Sequence changes in a minibinder against bacterial steroid delta-isomerase

The target is a bacterial steroid delta-isomerase.

Target sequence: MATNFSFSALLRHLDAGTSPNRSPSSPTEEHMRKVMEAYVANIGKADPEFAAKYMAEGLTLADPVGSDPLAGSNTQESVSEVLSRLIDVPFTPQRAELISPIRFSLENQAAMAFKFWAEIDGRNISIDIIDVMTFDASGKICDIRAYWGIENVTLLD

Starting binder sequence: GISMFTALLIGLKTGQLPLTEESVRMMLAAIPDSMPAAERASVREVLERGLAKVKARERRARR

Structure prediction before any mutation:
């Protein structure tokens, strides 16, 4: 169900201690939180099973938004061209941490802000990132929009 | 389900997977048989160049 927002409906739910039901095809808030927390915890850990557990076959990815989209979707580049750019510079993700509570919506999308630490060519950096994730009916991530730019990168040493 | 190769590629892009000798070798082993032969050859060539870069970086890090 597409949710028509009204402030009067919001007040009724607050008074009753209830929330509107999401569409039956949308996963629960608890599920989306669990998956997004696991995603952040997995950064730098090289768990090859993560994608099989939590990512849809046709996942679309913009990371960062504005770069060429990746994999299983509407890219016109060959796999070798995409890959060559990913491995062009030594880049070692280290870890990440949520920096604010996960934000939900009235449907099957959620957003999170996290700090990401990595080493690029011997230099330590952090990146402040916002991910917006869309989930499919089975509860898997089917789209990721990662917002960050050069302005969000900090050289740490 | 999502193939192992695609999972590894997404992992590199999102920072889920560090670029190491192990991860590059996993990608080499996971190149799908269903990928056209010319594309498989190109992907293998790129990964072999990446392997050389990673091995050189790892040797420097030990110093």
């Amino acid at each position: 169900m597409a949710t028509n927002f009204s402030f009067s409906a919001l007040l009724r739910h607050l008074d009753a201690g209830t929330s509107p039901n999401r569409s039956p095809s949308s996963p629960t808030e608890e599920h989306m939180r669990k998956v997004m927390e696991a995603y952040v915890a997995n950064i730098g850990k090289a768990d090859p099973e993560f994608a099989a557990k939590y990512m849809a076959e046709g996942l679309t990815l913009a990371d960062p938004v504005g770069s060429d989209p990746l994999a299983g979707s509407n890219t016109q580049e060959s796999v070798s061209e995409v890959l060559s750019r990913l491995i062009d510079v030594p880049f070692t993700p280290q870890r990440a941490e949520l920096i604010s509570p996960i934000r939900f919506s009235l449907e099957n999308q959620a957003a999170m802000a996290f700090k990401f630490w990595a080493e690029i060519d011997g230099r330590n950096i952090s990146i402040d990132i916002i991910d917006v994730m869309t989930f499919d009916a089975s509860g898997k991530i089917c789209d990721i929009r990662a917002y960050w730019g050069i302005e969000n990168v900090t050289l740490l040493d | 389900g999502i193939s192992m190769f695609t999972a590894l590629l997404i992992g590199l892009k999102t920072g889920q997977l560090p670029l190491t000798e192990e991860s590059v070798r996993m990608m080499l082993a996971a190149i799908p048989d269903s990928m056209p032969a010319a594309e498989r050859a190109s992907v293998r060539e790129v990964l072999e160049r990446g392997l050389a870069k990673v091995k050189a970086r790892e040797r420097r890090a030990r110093r």

All structures and binding effects described here are computed predictions, and none is an experimental finding.

Variant 1. In our computational screen, Q16H is predicted to strengthen binding. Binder Q16 sits in a loop against target Y39, N42 and I43, hydrogen bonding to the Y39 backbone and to N42. Histidine gives up the N42 bond but keeps the one to Y39, reaches target F50 and adds a backbone hydrogen bond with target D47. A flat ring that can also hydrogen bond seems to suit this partly aromatic site. Q16H is carried forward.

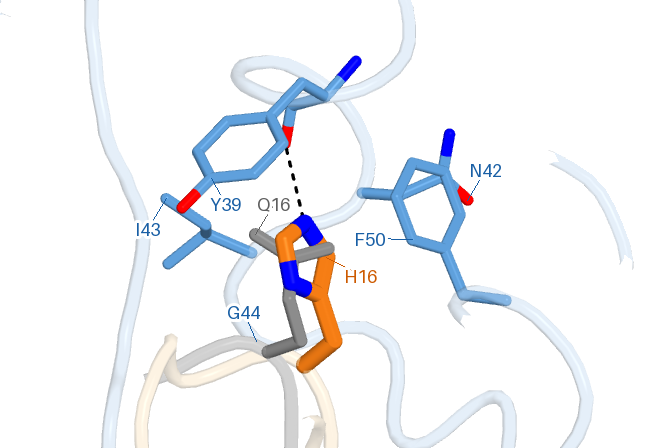
Binder Q16H with target Y39, N42, I43, G44 and F50, showing the old side chain in gray, the new one in orange and target residues in blue. The close-ups each come from a single predicted structure, whose polar contacts are dashed; the text counts only contacts that most of the models share.

Variant 2. Here V43W/L47F sharply lowers predicted binding. Both positions lie in the binder's third helix, facing a target helix. Tryptophan keeps valine's contact with target V79 but loses S80, while phenylalanine meets target L83 as leucine did. Binder F5, M27 and V46 also lose contacts along that helix. The rings may be too bulky for the space, though neither can be blamed alone. Both are dropped.

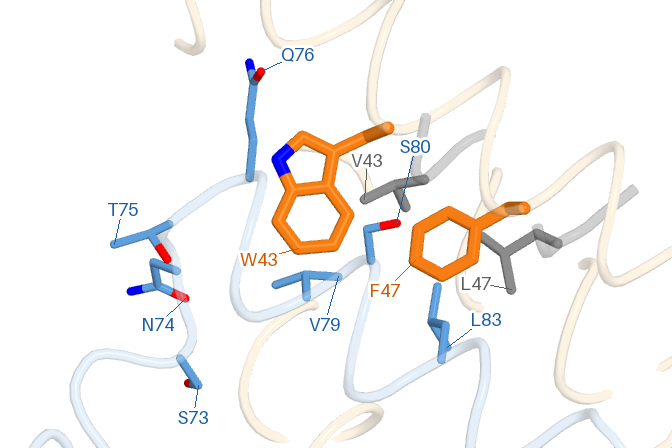
Binder V43W/L47F with target residues including Q76, V79, S80 and L83.

Variant 3. L17G in the binder is expected to lower affinity for the target greatly. Binder L17, a loop residue, rests against target P48, whereas glycine only grazes target K45. Neighboring binder H16 also loses its backbone hydrogen bond with target A46. Removing the side chain probably both sacrifices a nonpolar contact and loosens the loop that positions the histidine. Leucine stays.

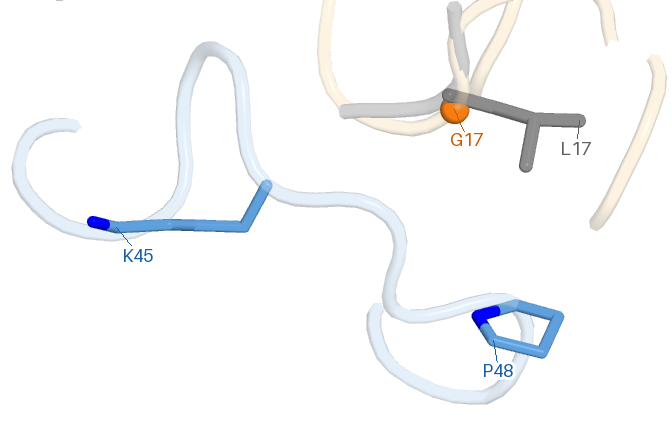
Binder L17G with target K45 and P48.

Variant 4. The L9M variant should, by prediction, bind the target about as well as the best design so far. In the binder's first helix, leucine touches target L83, and methionine instead touches target V82 and L86. Trading one hydrophobic contact for others on the same helix appears to be an even exchange, so the change is not kept.

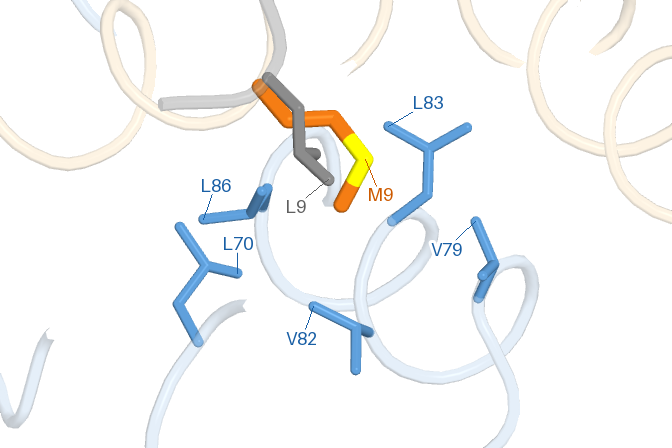
Binder L9M with target L70, V79, V82, L83 and L86.

Variant 5. If R57M goes ahead, the best design so far is predicted to remain much the better binder. Binder R57, late in the third helix, lies against target P90 and hydrogen bonds to target T92. Methionine preserves only the P90 contact, and binder H16 loses its backbone bond with target A46. This edge of the interface seems to favor a polar tip on the long side chain. Arginine is retained.

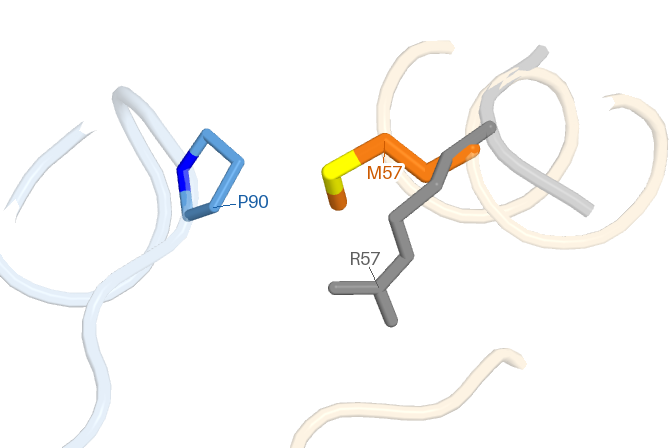
Binder R57M with target P90, with the old binder laid onto the new pose.

Variant 6. In the computed comparison, H16F weakens binding substantially. Phenylalanine touches the same target residues as histidine: Y39, N42, I43 and F50. However, its ring cannot hydrogen bond to the Y39 backbone, and the binder's backbone bonds with target A46 and D47 give way to one with G44. Filling the site is apparently not enough to hold the loop in place, and H16 stays.

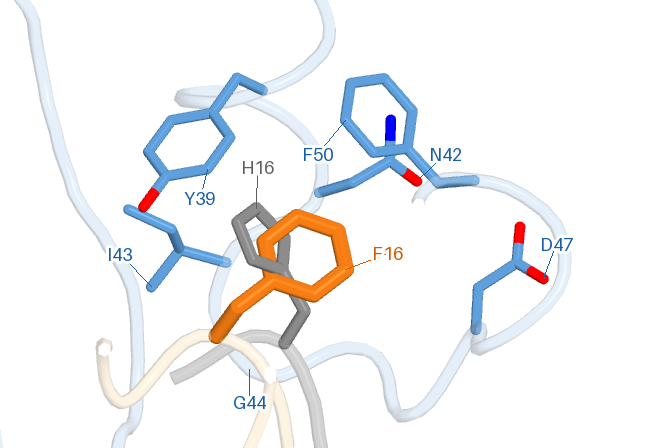
Binder H16F with target Y39, N42, I43, G44, D47 and F50.

Variant 7. Here M27Q keeps predicted binding roughly steady. Methionine in the binder's second helix touches target L83, while glutamine finds no lasting partner. Elsewhere, binder P18 gains target P93, binder K53 gains a salt bridge with target D88, and binder I2 loses target M55 and A56. Either the methionine contact matters little or these shifts offset its loss. The change is not adopted.

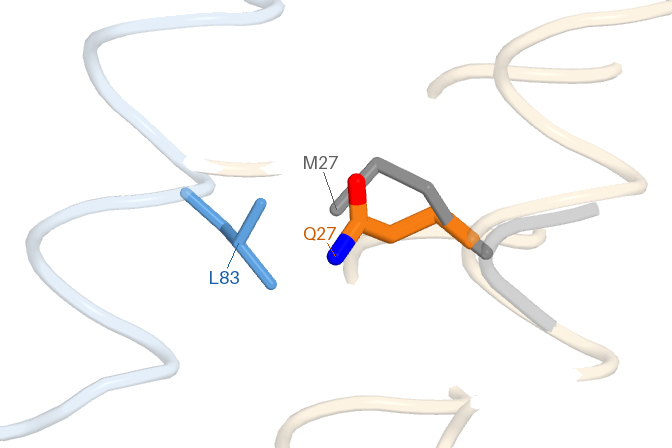
Binder M27Q with target L83.

Variant 8. H16L in the binder is expected to reduce affinity markedly. Leucine still lies against target Y39, N42, I43 and F50, and the backbone bonds with target G44 and A46. Gone are the hydrogen bond to the Y39 backbone and the backbone bond with target D47. As with phenylalanine, a purely nonpolar side chain seems unable to replace histidine's polar anchor. H16 is kept.

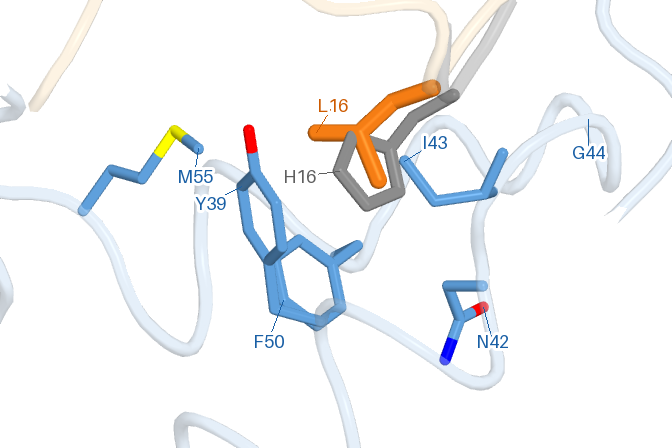
Binder H16L with target Y39, N42, I43, G44, F50 and M55.

Variant 9. The K13L variant should bind more tightly in the model than the best design so far. Binder K13, in the first helix, hydrogen bonds to the backbone of target D63, but lies among target L61, L70 and L86, with the like charge of target R85 nearby. Leucine gives up D63, keeps all three leucines and adds target P69. An uncharged, hydrophobic side chain probably suits this patch better. K13L joins Q16H.

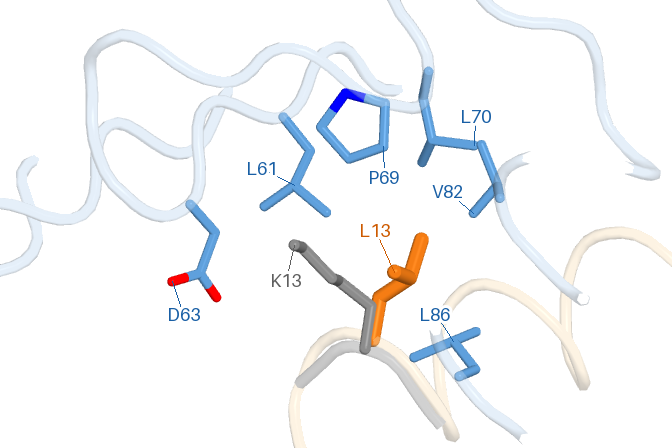
Binder K13L with target L61, D63, P69, L70, V82 and L86.

Variant 10. If I2M/L9Y goes ahead, the best design so far is predicted to be outperformed. Near the binder's N-terminus, methionine keeps isoleucine's contacts with target A52 and E57 and adds A51 and M55. At binder position 9, tyrosine keeps target L83 and trades L70 for V79 and V82. Both side chains plausibly cover more nonpolar surface, but their contributions cannot be separated. Both are carried forward.

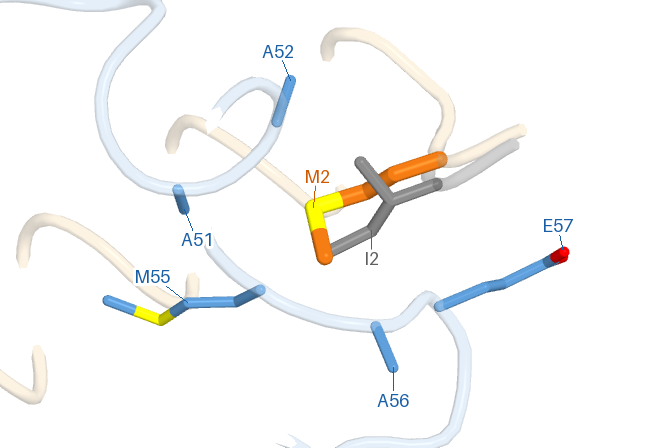
Binder I2M with target A51, A52, M55, A56 and E57.

Variant 11. Our calculations predict that H16T weakens binding. Threonine touches target Y39 and F50 but no longer N42 or I43, and all of the hydrogen bonds made at this position disappear. Binder T14 picks up a bond to target Y39, evidently without making up the loss. Threonine is polar but probably too short to span the site, so histidine remains.

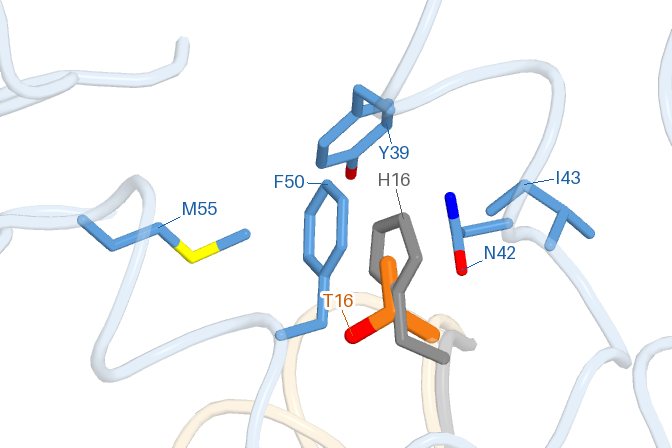
Binder H16T with target Y39, N42, I43, F50 and M55.

Variant 12. Here V46P lowers computed binding. Valine in the binder's third helix lies against target S80, L83 and S84, and proline keeps only the last two. Binder V43 also loses target S80, although binder R49 gains a salt bridge with target D88. Proline lacks the backbone NH needed for helical hydrogen bonding and may distort this stretch. Valine stays.

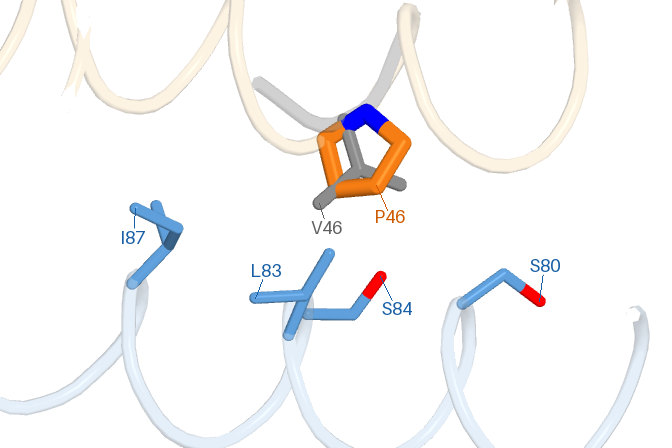
Binder V46P with target S80, L83, S84 and I87.

Variant 13. H16F, now in the binder carrying I2M/L9Y/K13L, is expected to lower affinity greatly. The ring again meets target Y39, N42, I43 and F50 without bonding to the Y39 backbone, and a backbone bond with target G44 replaces those with A46 and D47. Binder M2, I10 and L13 also lose hydrophobic contacts. The improvements elsewhere do not seem to make histidine dispensable, and it is kept.

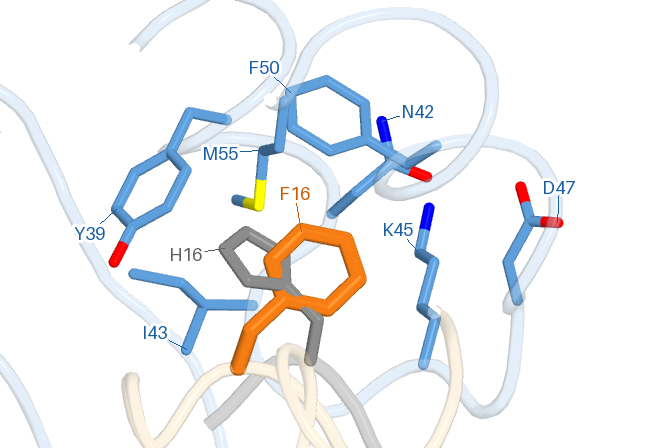
Binder H16F with target Y39, N42, I43, K45, D47, F50 and M55.

Variant 14. The G1Y/H16Q variant should, by prediction, bind less tightly than the best design so far. At the binder's N-terminus, tyrosine, like glycine, only brushes target E57. Glutamine hydrogen bonds to target N42 and the Y39 backbone, but loses target I43 and the backbone bonds with A46 and D47. This agrees with the earlier preference for histidine over glutamine, although G1Y may contribute. Neither change is kept.

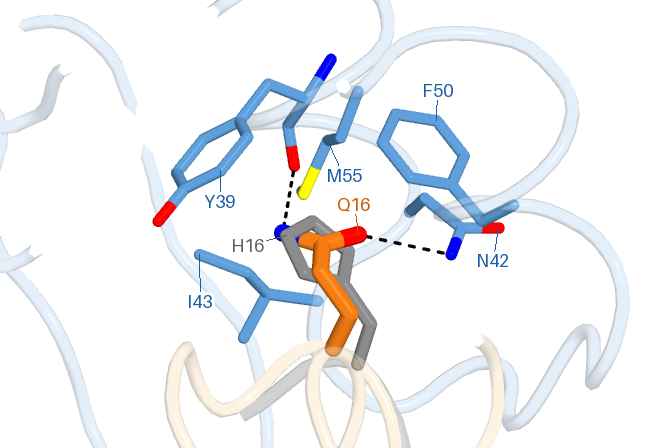
Binder H16Q with target Y39, N42, I43, F50 and M55.

Variant 15. If L13Y/L19V goes ahead, the best design so far is expected to remain the better binder. Tyrosine adds target L86 to leucine's L61 and L70. Valine, in the binder loop, keeps target I87 and adds P90 and F91, including a backbone bond with F91. Yet binder G15 and H16 lose backbone bonds with target G44 and A46. The new contacts may come at the cost of displacing the loop, with either change responsible. Both are dropped.

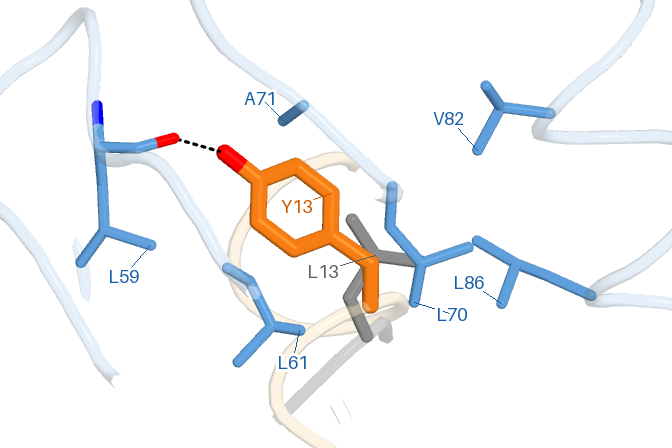
Binder L13Y with target L59, L61, L70, A71, V82 and L86.

Variant 16. In our screen, H16Y is predicted to weaken binding severely. Tyrosine keeps histidine's side-chain neighbors, reaches target M55 and hydrogen bonds to the backbone of target A51 instead of Y39. As with phenylalanine, a backbone bond with target G44 replaces those with A46 and D47. The longer side chain probably puts its polar group too far out to preserve the loop's fit. H16 stays.

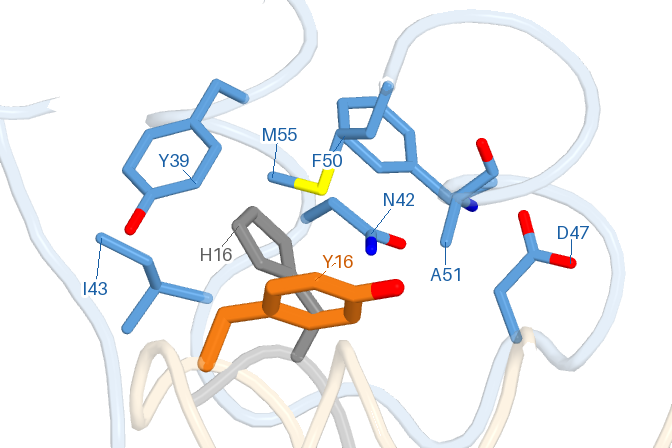
Binder H16Y with target Y39, N42, I43, D47, F50, A51 and M55.

Variant 17. Here L13K lowers predicted binding by a wide margin. Lysine regains its hydrogen bond to the target D63 backbone and still touches target L61, but loses L70. Binder G15 and H16 lose backbone bonds with target G44 and D47. This reversal supports the inference that one hydrogen bond does not repay placing a charge in a hydrophobic patch. Leucine is retained.

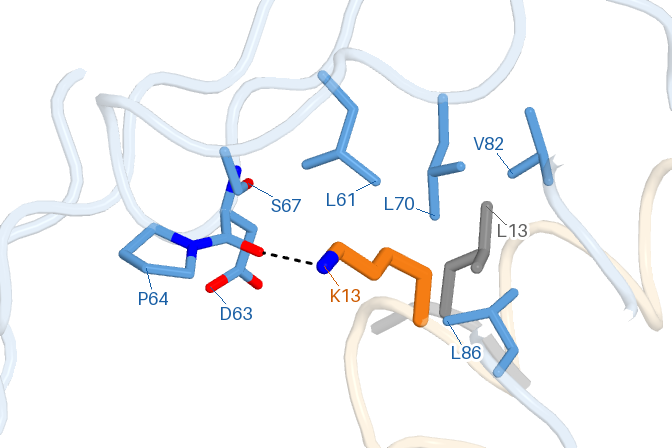
Binder L13K with target L61, D63, P64, S67, L70, V82 and L86.

Variant 18. G50D in the binder is expected to cut affinity sharply. Glycine in the third helix makes only glancing contact with target I87, and aspartate sits directly against it. Meanwhile, binder G15 and H16 lose their backbone bonds with target G44, A46 and D47. A carboxylate against a nonpolar side chain is likely unfavorable, and the added bulk may shift the whole binder. Glycine stays.

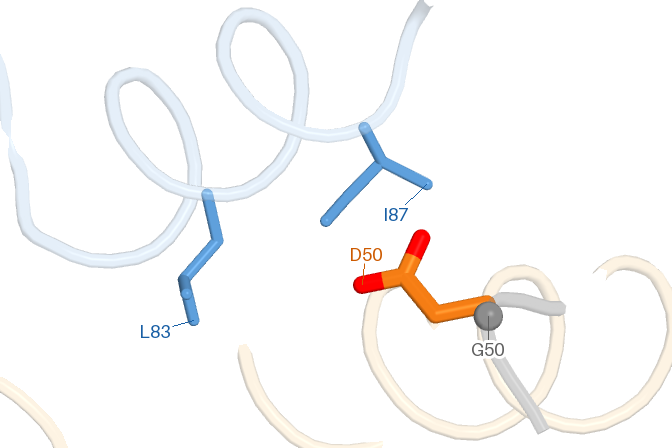
Binder G50D with target L83 and I87.

Variant 19. The I10V/P18G variant should bind far less tightly in the model than the best design so far. Isoleucine in the binder's first helix reaches target A51, M55 and L59, but the shorter valine reaches only A51. In the loop, glycine loses proline's contact with target A46, and binder H16 and L17 lose their hold on target D47 and P48. Reduced hydrophobic contact and a more flexible loop could each contribute. Neither change is kept.

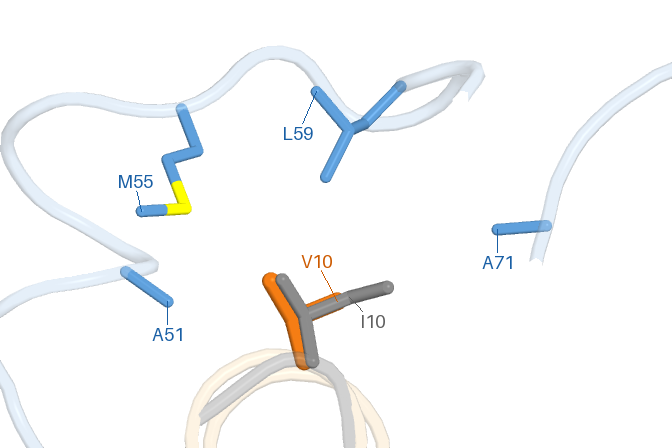
Binder I10V with target A51, M55, L59 and A71.

The best design overall is variant 10, which carries I2M/L9Y/K13L/Q16H. It is predicted to bind far better than the starting design, and its modelled interface is confident.

Final binder sequence: GMSMFTALYIGLLTGHLPLTEESVRMMLAAIPDSMPAAERASVREVLERGLAKVKARERRARR

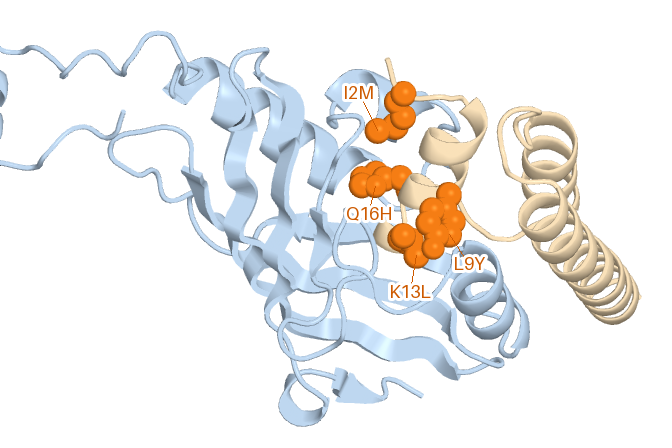
The final complex, with the target in pale blue, the binder in pale orange and side chains that differ from the start as orange spheres.

The predictions favor a binder with a precisely seated loop flanked by hydrophobic contacts. Histidine is preferred at binder position 16, where it fits among target Y39, N42, I43 and F50 and hydrogen bonds to the Y39 backbone. Nonpolar, shorter and longer replacements all fare worse, as does glutamine. Many weaker variants also lose backbone bonds with target G44, A46 or D47, which suggests preserving the loop's shape and avoiding glycine at binder position 17 and possibly 18.

Toward the binder's N-terminus, the predictions favor leucine over lysine at position 13, facing target L61 and L70. They also favor the pairing of binder M2, beside target A51, A52 and M55, with binder Y9, against target V79, V82 and L83. Binder I10 appears worth keeping for its reach to target M55 and L59, although it was never changed alone.

In the binder's third helix, the predictions favor modest aliphatic side chains at positions 43, 46 and 47 against the target helix, glycine over aspartate at position 50, and arginine over methionine at position 57. They argue against paired bulky rings at 43 and 47, proline at 46, and charges against nonpolar target residues. Additional contacts do not appear to help when they cost the loop its hydrogen bonds.